Reshaping an antibody Fv against a DUF4258 protein

A leucine on one of the target's strands anchors this site, where aromatic and aliphatic side chains of the starting antibody converge on it. The target is a DUF4258 domain-containing protein from Candidatus Methanoperedens nitroreducens, possibly just one domain of it.

Target sequence: MDFDCSQHAEMKLKERKISKSEAEDIIKNPESVFLDIETGNLVAVGERKSRPGHRLIIVYSSGERIKLITVIDTSRMEIIKMREKRGRWVRIK

Starting Fv, heavy (HC) and light (LC) variable domains: VH: EVQLQESGPSLVKPSQTLSLTCSVTGDSSTVVFVNWIRKFPGNKLEYMGYIFLDIPPIYNPSLESRISITRDTSKNQYYLQLNSVTTEDTATYFCARRDVLTLEVYWGQGTTLTVSS VL: QAVVTQESALTTSPGETVTLTCRSSTGAITDGSNVNWVQEKPDHLFTGLIGGTSNRIPGVPARFSGSLIGDKAALTITGAQTEDEAIYFCALFYSGTWVFGGGTKLTVL

Backbone model:
Amino acid sequence: MDFDCSQHAEMKLKERKISKSEAEDIIKNPESVFLDIETGNLVAVGERKSRPGHRLIIVYSSGERIKLITVIDTSRMEIIKMREKRGRWVRIK
Amino acid sequence: EVQLQESGPSLVKPSQTLSLTCSVTGDSSTVVFVNWIRKFPGNKLEYMGYIFLDIPPIYNPSLESRISITRDTSKNQYYLQLNSVTTEDTATYFCARRDVLTLEVYWGQGTTLTVSS
Amino acid sequence: QAVVTQESALTTSPGETVTLTCRSSTGAITDGSNVNWVQEKPDHLFTGLIGGTSNRIPGVPARFSGSLIGDKAALTITGAQTEDEAIYFCALFYSGTWVFGGGTKLTVL
């Protein structure tokens, strides 16, 4: 799977000590996938294997190559619930 | 492979309702936006609205009081209804399909509508 | 309401690099913005080029790229070809819907 990272995504991966392969694995095998209708980006959610109780929220876009936009490490699901409830994130998987 | 074709009347009188159909063939994807866009004389484009999955259709606020976008999934057809037309609604109308996973985009050839008495 | 502004016309030559821009009246176009670029050729032939501001749509030639330049979105054609003569529209996702720019007529001489 060919990946590009934005500068912002590179910074977030480093801050959270998340490898690109962790992000790849979640995109390949997500718990859930949403479309952010305001940005057009995809959002994959999956468990962070290296940090039990945490999930990674991977914001990415597809095209010729997958481009990582940002990554969020969280143990709290309120952002996901709120975005879905407001209709901004539409579940597609 | 994926093809979109708009169909409907070419002439409508003022105050009537415009009804157009977008027929989609060759499409195996269900995670798609189907959009309606119109092009006015003078080359200005106006986005009219979209339909996506089971969420309510979203409309351009300027048209919201008189537009309706619907679909029939069994026929793979999408419908545009525009009420109370005036000569300012004379345009070429397009449907366009965007796959959110692959980013593939297909446009129809357009159908020209004239509003005239 | 948002107004999206593009150059009305640009001229380039085969082999040159040309950049078209797309500006919003509502503020800077940023990383979080969603901009699409479409090409119109004669007889209403519309082809999507760029989605999500920078993602080349499958099948689109590599000479087309989308980016941000300052507070604007940009479409760059690196090594323009004569068949690139067309009208180019950007569309910005704003307040739950798309807003088109006025289009840029690109002439390739």

Every verdict on binding comes from a predicted interface, so structures and outcomes alike are computed, not measured. Numbering runs sequentially along each chain.

Initially, HC F33, F52 and V100 lie against that leucine, target L35, while HC V31, I55 and L101 cover target V90 and I92. The LC reaches target residues 37–39 and 61–64. Each mutant is built from and compared with the reference, the best design so far.

1. HC Y50 grazes target I37, and HC L103 rests on target S62. Should I worry that HC Y50M with HC L103N might wreck binding? No, predicted binding is about the same, and the reference stays. HC M50 finds no steady contact, while HC N103 keeps its place on target S62 and hydrogen-bonds to its backbone. A small amide plausibly suits this polar loop about as well as leucine.

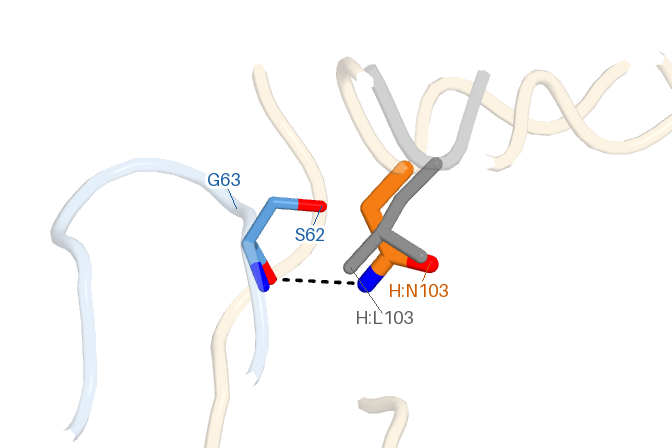
HC L103N is shown beside target S62 and G63, with the old side chain gray, the new one orange and target residues blue. In every panel, a dashed line is a polar contact in that particular model; the text goes by what most predictions agree on, which may be fewer bonds.

2. LC F93 lies against target I37 and E38, so is LC F93K one to keep or toss? Either, since predicted binding hardly moves; the reference is retained. Lysine trades the ring's packing for a hydrogen bond to the target I37 backbone, and LC N34 loses its bond to target T39. The gains and losses may roughly cancel.

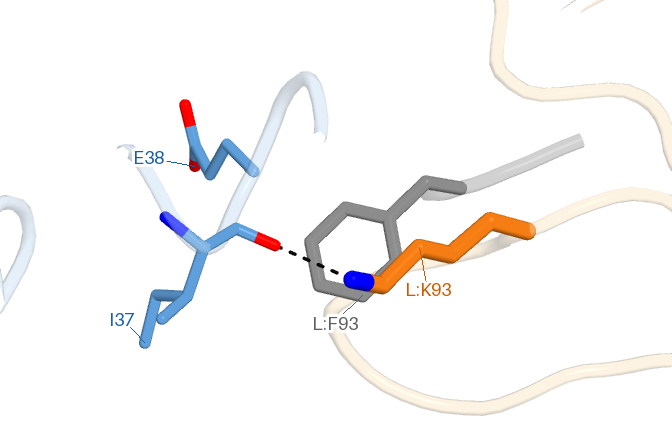
LC F93K is shown with target I37 and E38.

3. HC R98, in CDR-H3, has no steady target contact. How does HC R98Y affect the bound state? It is predicted to be stabilised, and this mutant becomes the reference. Tyrosine makes no steady contact either, but HC L101 gains a backbone hydrogen bond with target G63, LC G32 bonds to target N41, and HC F52 reaches target I92. LC N34 lets go of target T39. The benefit looks indirect, perhaps through a reseated CDR-H3.

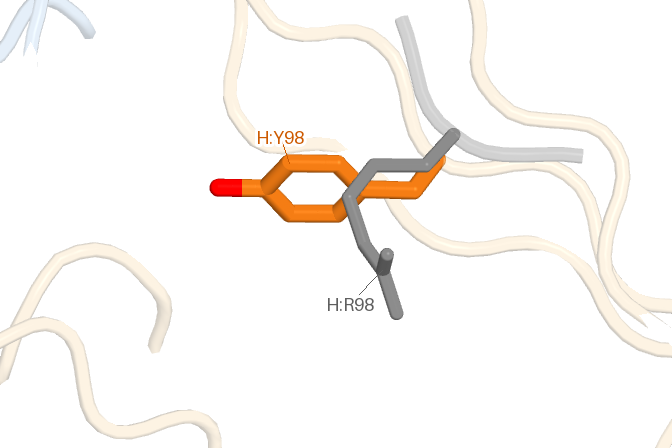
HC R98Y is shown, with no target residue close enough to draw.

4. HC L101 now hydrogen-bonds through its backbone to target S62 and G63. Does HC L101V bind less or more avidly? More avidly, by prediction, so it is carried forward. Valine keeps both bonds, and the LC G52 backbone gains one to target K67. A shorter, beta-branched side chain may fit more easily here and help hold the backbone in shape.

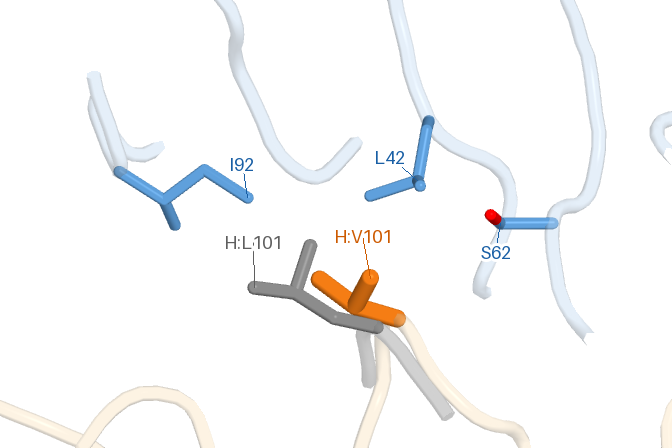
HC L101V is shown with target L42, S62 and I92.

5. HC V34 has no steady target contact, while the LC G52 backbone bonds to target K67. Could HC V34W with LC G52D wreck binding? Yes, predicted binding is far worse, and the pair is dropped. The complex has no reliable modelled arrangement, so new contacts cannot be read. Both mutations add bulk, and this mutant alone cannot separate their effects.

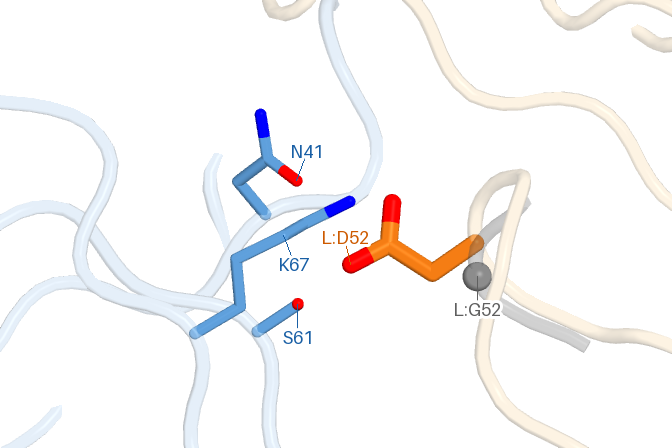
LC G52D, laid onto the earlier design's pose, is shown with target N41, S61 and K67.

6. LC G52 bonds to target K67, and LC N55 skims target residues 62–65. Keep or toss LC G52A with LC N55R? Toss, as predicted binding falls sharply. LC R55 hydrogen-bonds to target S61 and the backbones of S62 and R65, but LC A52 only brushes target T39 and G40. Backbone bonds to target N41, G63 and K67 disappear. Either enlarged residue could be displacing the surrounding loops.

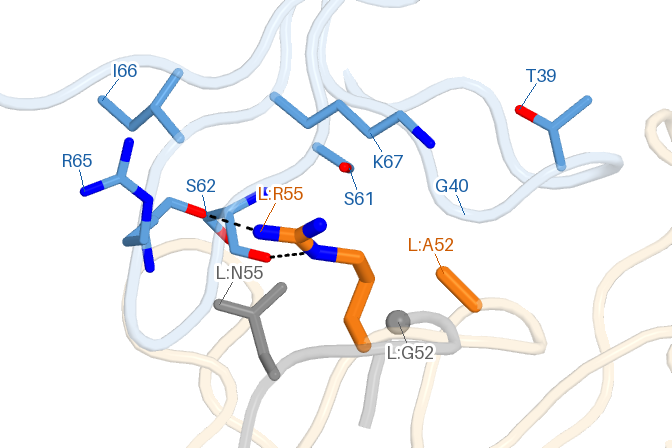
LC N55R and G52A are shown with target T39, G40, S61, S62, R65, I66 and K67.

7. With the LC G52 backbone bonded to target K67, what does LC G52D alone do to the bound state? It is predicted to be strongly destabilised, and the reference stands. Again no dependable pose emerges, so this mutation is damaging even without HC V34W. Aspartate might seem a natural partner for lysine, but both replacements tried suggest that the position has little room for a side chain.

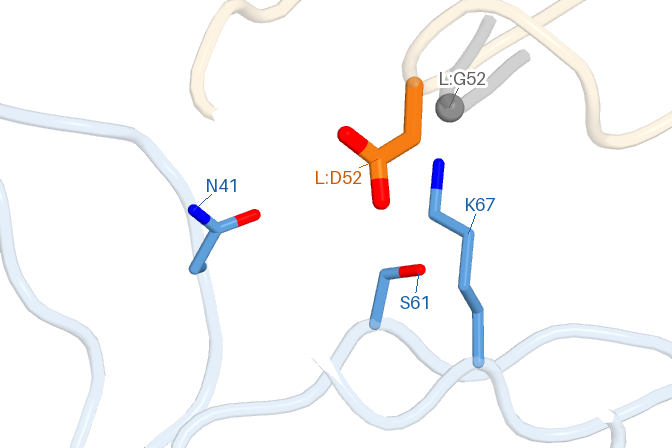
LC G52D, laid onto the earlier design's pose, is shown near target N41, S61 and K67.

8. HC F33 sits on target L35, and HC I55 on target V90. Does HC F33S with HC I55R bind less or more avidly? Less avidly in the model, so neither is kept. HC S33 loses steady contact. HC R55 still touches target V90 and bonds to the target G87 backbone, and LC R56 forms a salt bridge with target E64. These polar gains probably cannot repay the lost cover on target L35, though neither mutation is isolated.

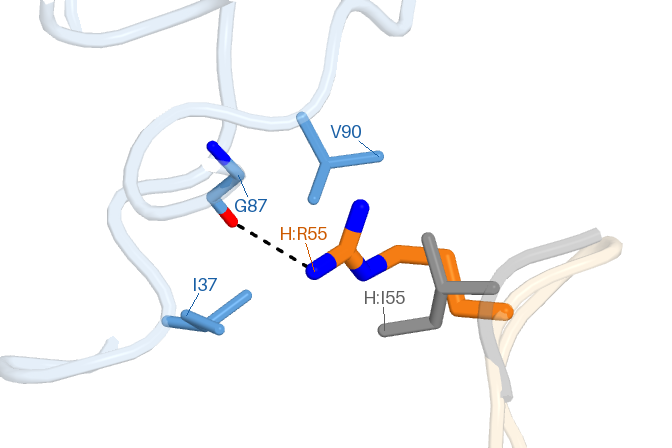
HC I55R is shown with target I37, G87 and V90.

9. LC W98, in CDR-L3, has no steady target contact. Is there reason to fear LC W98Y? Yes, predicted binding is much worse, and tryptophan stays. Tyrosine also makes no steady contact; LC N55 gains a bond to target S61 and LC G52 loses its bond to target K67. That hardly explains so large a drop. The tryptophan may brace the loops where HC meets LC.

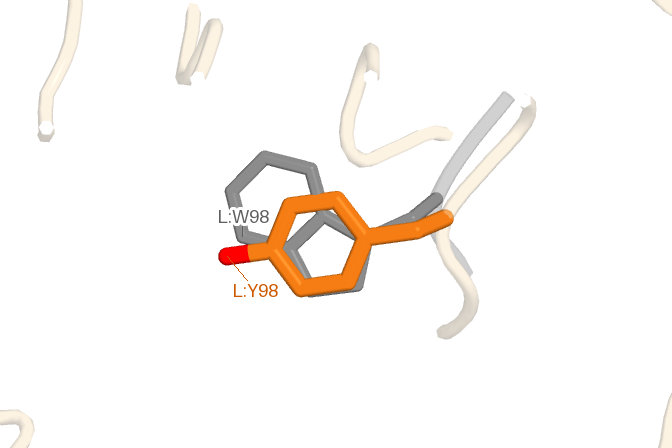
LC W98Y is shown, with no target residue near enough to draw.

10. LC F93 now spans target I37, E38, T39 and G40. Is LC F93M worth keeping? No, predicted binding worsens. Methionine retains the other contacts but misses target I37, and the LC G52 bond to target K67 goes. Lysine was tolerated when the ring covered less of this loop, so phenylalanine's broad face may matter more in the present arrangement.

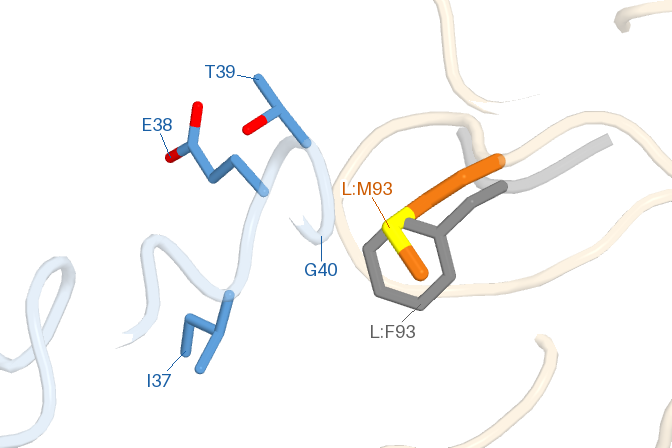
LC F93M is shown with target I37, E38, T39 and G40.

11. HC L103 rests against target S62 and G63. What is the impact of HC L103R on the bound state? It is essentially unaltered in the prediction, and leucine remains. Arginine hydrogen-bonds to target S61 and the G40 backbone, and LC N34 bonds to target T39 and N41. Target K67 exchanges its bonds to the LC D31 and G52 backbones for a salt bridge with LC D31. As with asparagine, polar contacts seem to substitute for packing without improving on it.

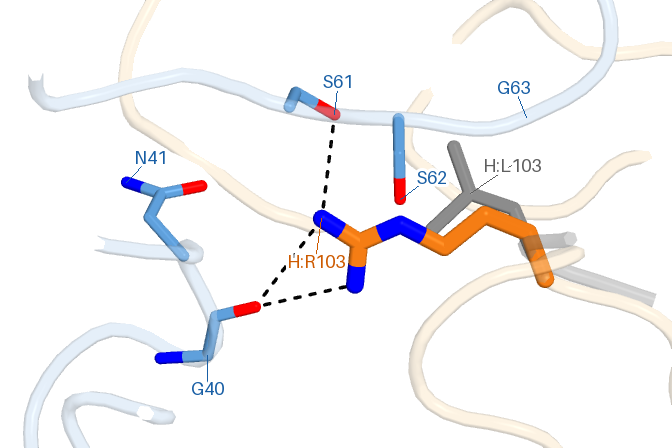
HC L103R is shown with target G40, N41, S61, S62 and G63.

12. Neither LC S33 nor LC T97 steadily touches the target. Does LC S33H with LC T97I bind less or more avidly? More avidly, as computed, and this becomes the reference. Neither new side chain makes steady contact, but their neighbours do: LC N34 bonds to target N41 and the T39 backbone, and LC G96 pairs backbones with target E38. The LC G52 bond to target K67 is lost, so it appears dispensable. One or both mutations may position CDR-L1 and CDR-L3 better.

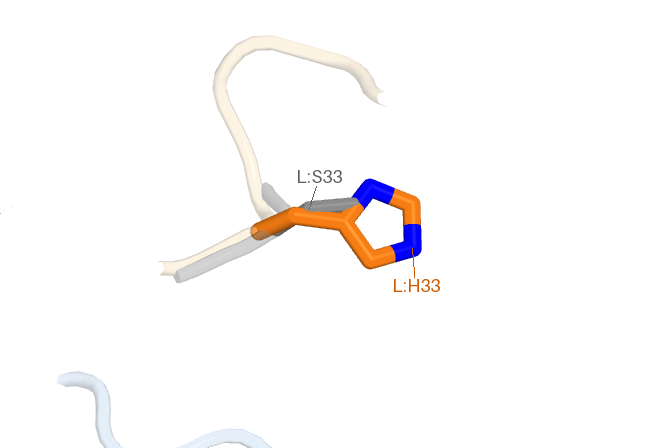
LC S33H is shown, with no target residue within drawing range.

13. LC N34 bonds to target T39 and N41, and LC N55 to the target E64 backbone. Might LC N34D with LC N55T ruin binding? Yes, predicted binding drops steeply, and both are discarded. No trustworthy pose remains. Aspartate lacks the amide's hydrogen-bond donor and adds a charge, while threonine has less reach; either could break the polar network.

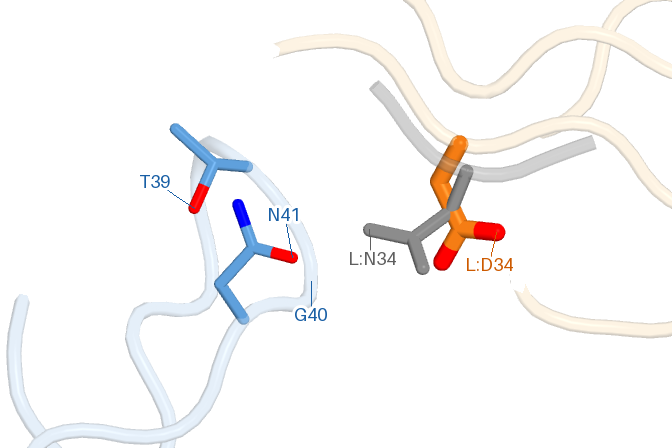
LC N34D, laid onto the earlier design's pose, is shown with target T39, G40 and N41.

14. HC F52 covers target L35, V90 and I92, and LC D31 leans on target S6. Keep or toss HC F52L with LC D31G? Toss, because predicted binding is far worse. HC L52 merely grazes target L35, and LC G31 has only glancing contact with target K67 and I69. Leucine seems too small to bridge the hydrophobic patch, although the glycine may also loosen CDR-L1.

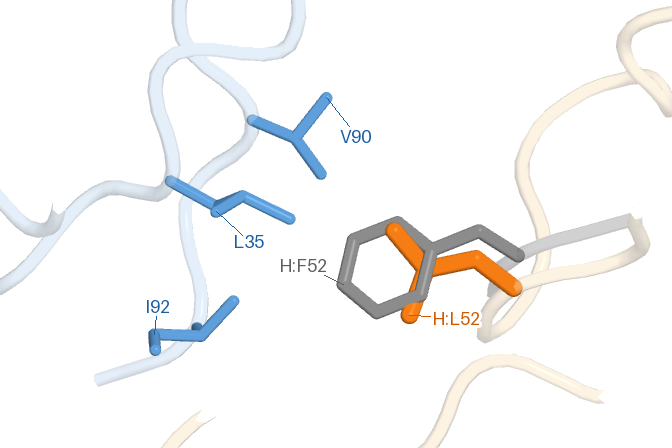
HC F52L is shown with target L35, V90 and I92.

15. HC T102 brushes target G63, and LC N55 bonds to the target E64 backbone. How do HC T102N and LC N55H together affect the bound state? It is predicted to be destabilised, so the reference holds. HC N102 still only brushes target G63. LC H55 rests on target E64 without the hydrogen bond, and HC F52 slips off target I92. Those losses could explain the decline, but neither mutation can be singled out.

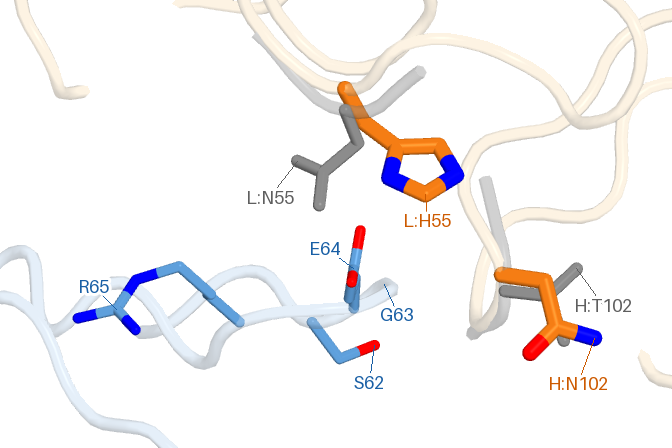
LC N55H and HC T102N are shown with target S62, G63, E64 and R65.

16. The HC V101 backbone bonds to target S62 and G63. Does HC V101H bind less or more avidly? Much less avidly, by prediction, and it is set aside. The bond to target G63 survives, but that to target S62 goes, as does the one between LC G96 and target E38. A bulky, polar ring probably fits poorly near target L42 and I92.

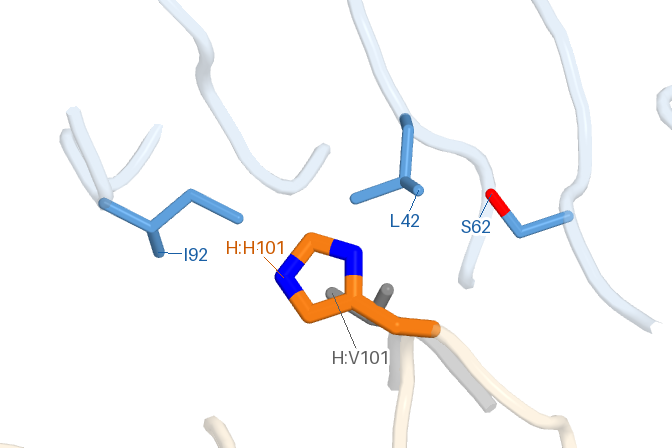
HC V101H is shown with target L42, S62 and I92.

17. HC V101 holds target S62 and G63 through its backbone. Should restoring leucine, with HC V101L, worry me? Yes, predicted binding is far worse, and valine stays. Both backbone bonds persist, HC V100 adds one to target S62, and LC D31 forms a salt bridge with target K67. The contacts do not explain the loss, but all the comparisons here fit a preference for a compact side chain.

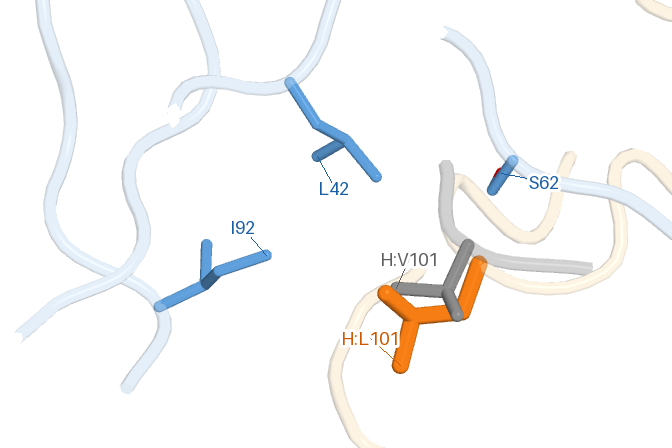
HC V101L is shown beside target L42, S62 and I92.

The best design is mutant 12, carrying HC R98Y, HC L101V, LC S33H and LC T97I. Its predicted binding is far better than that of the start, and its interface is modelled with confidence.

Final Fv: VH: EVQLQESGPSLVKPSQTLSLTCSVTGDSSTVVFVNWIRKFPGNKLEYMGYIFLDIPPIYNPSLESRISITRDTSKNQYYLQLNSVTTEDTATYFCARYDVVTLEVYWGQGTTLTVSS VL: QAVVTQESALTTSPGETVTLTCRSSTGAITDGHNVNWVQEKPDHLFTGLIGGTSNRIPGVPARFSGSLIGDKAALTITGAQTEDEAIYFCALFYSGIWVFGGGTKLTVL

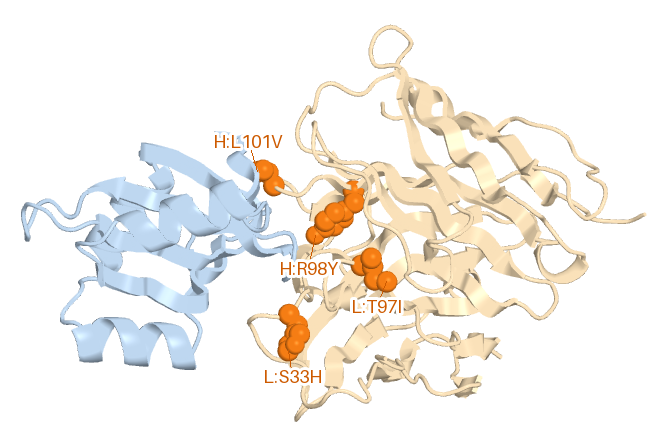
The whole final complex is shown, with the target pale blue, the binder pale orange and side chains that differ from the start as orange spheres.

What does this target want from a binder? The predictions favor hydrophobic cover over target L35, V90 and I92, supplied by aromatic HC F33 and F52 with aliphatic HC V31, I55 and V100. Along target residues 37–41, they favor phenylalanine at LC 93, an amide at LC 34, and backbone hydrogen bonds from LC G32 and G96. At target residues 62–64, they favor compact valine at HC 101 and asparagine at LC 55, while HC 103 tolerates polar replacements. The support for HC F33 and F52 and for LC N34 and N55 comes from paired mutations, so it is less certain.

Behind the contact surface, the predictions favor HC Y98, LC W98 and the LC H33 and I97 pair. They argue against adding a side chain at LC G52, enlarging HC V101, or giving up aromatic packing in the hope that extra hydrogen bonds or salt bridges will compensate.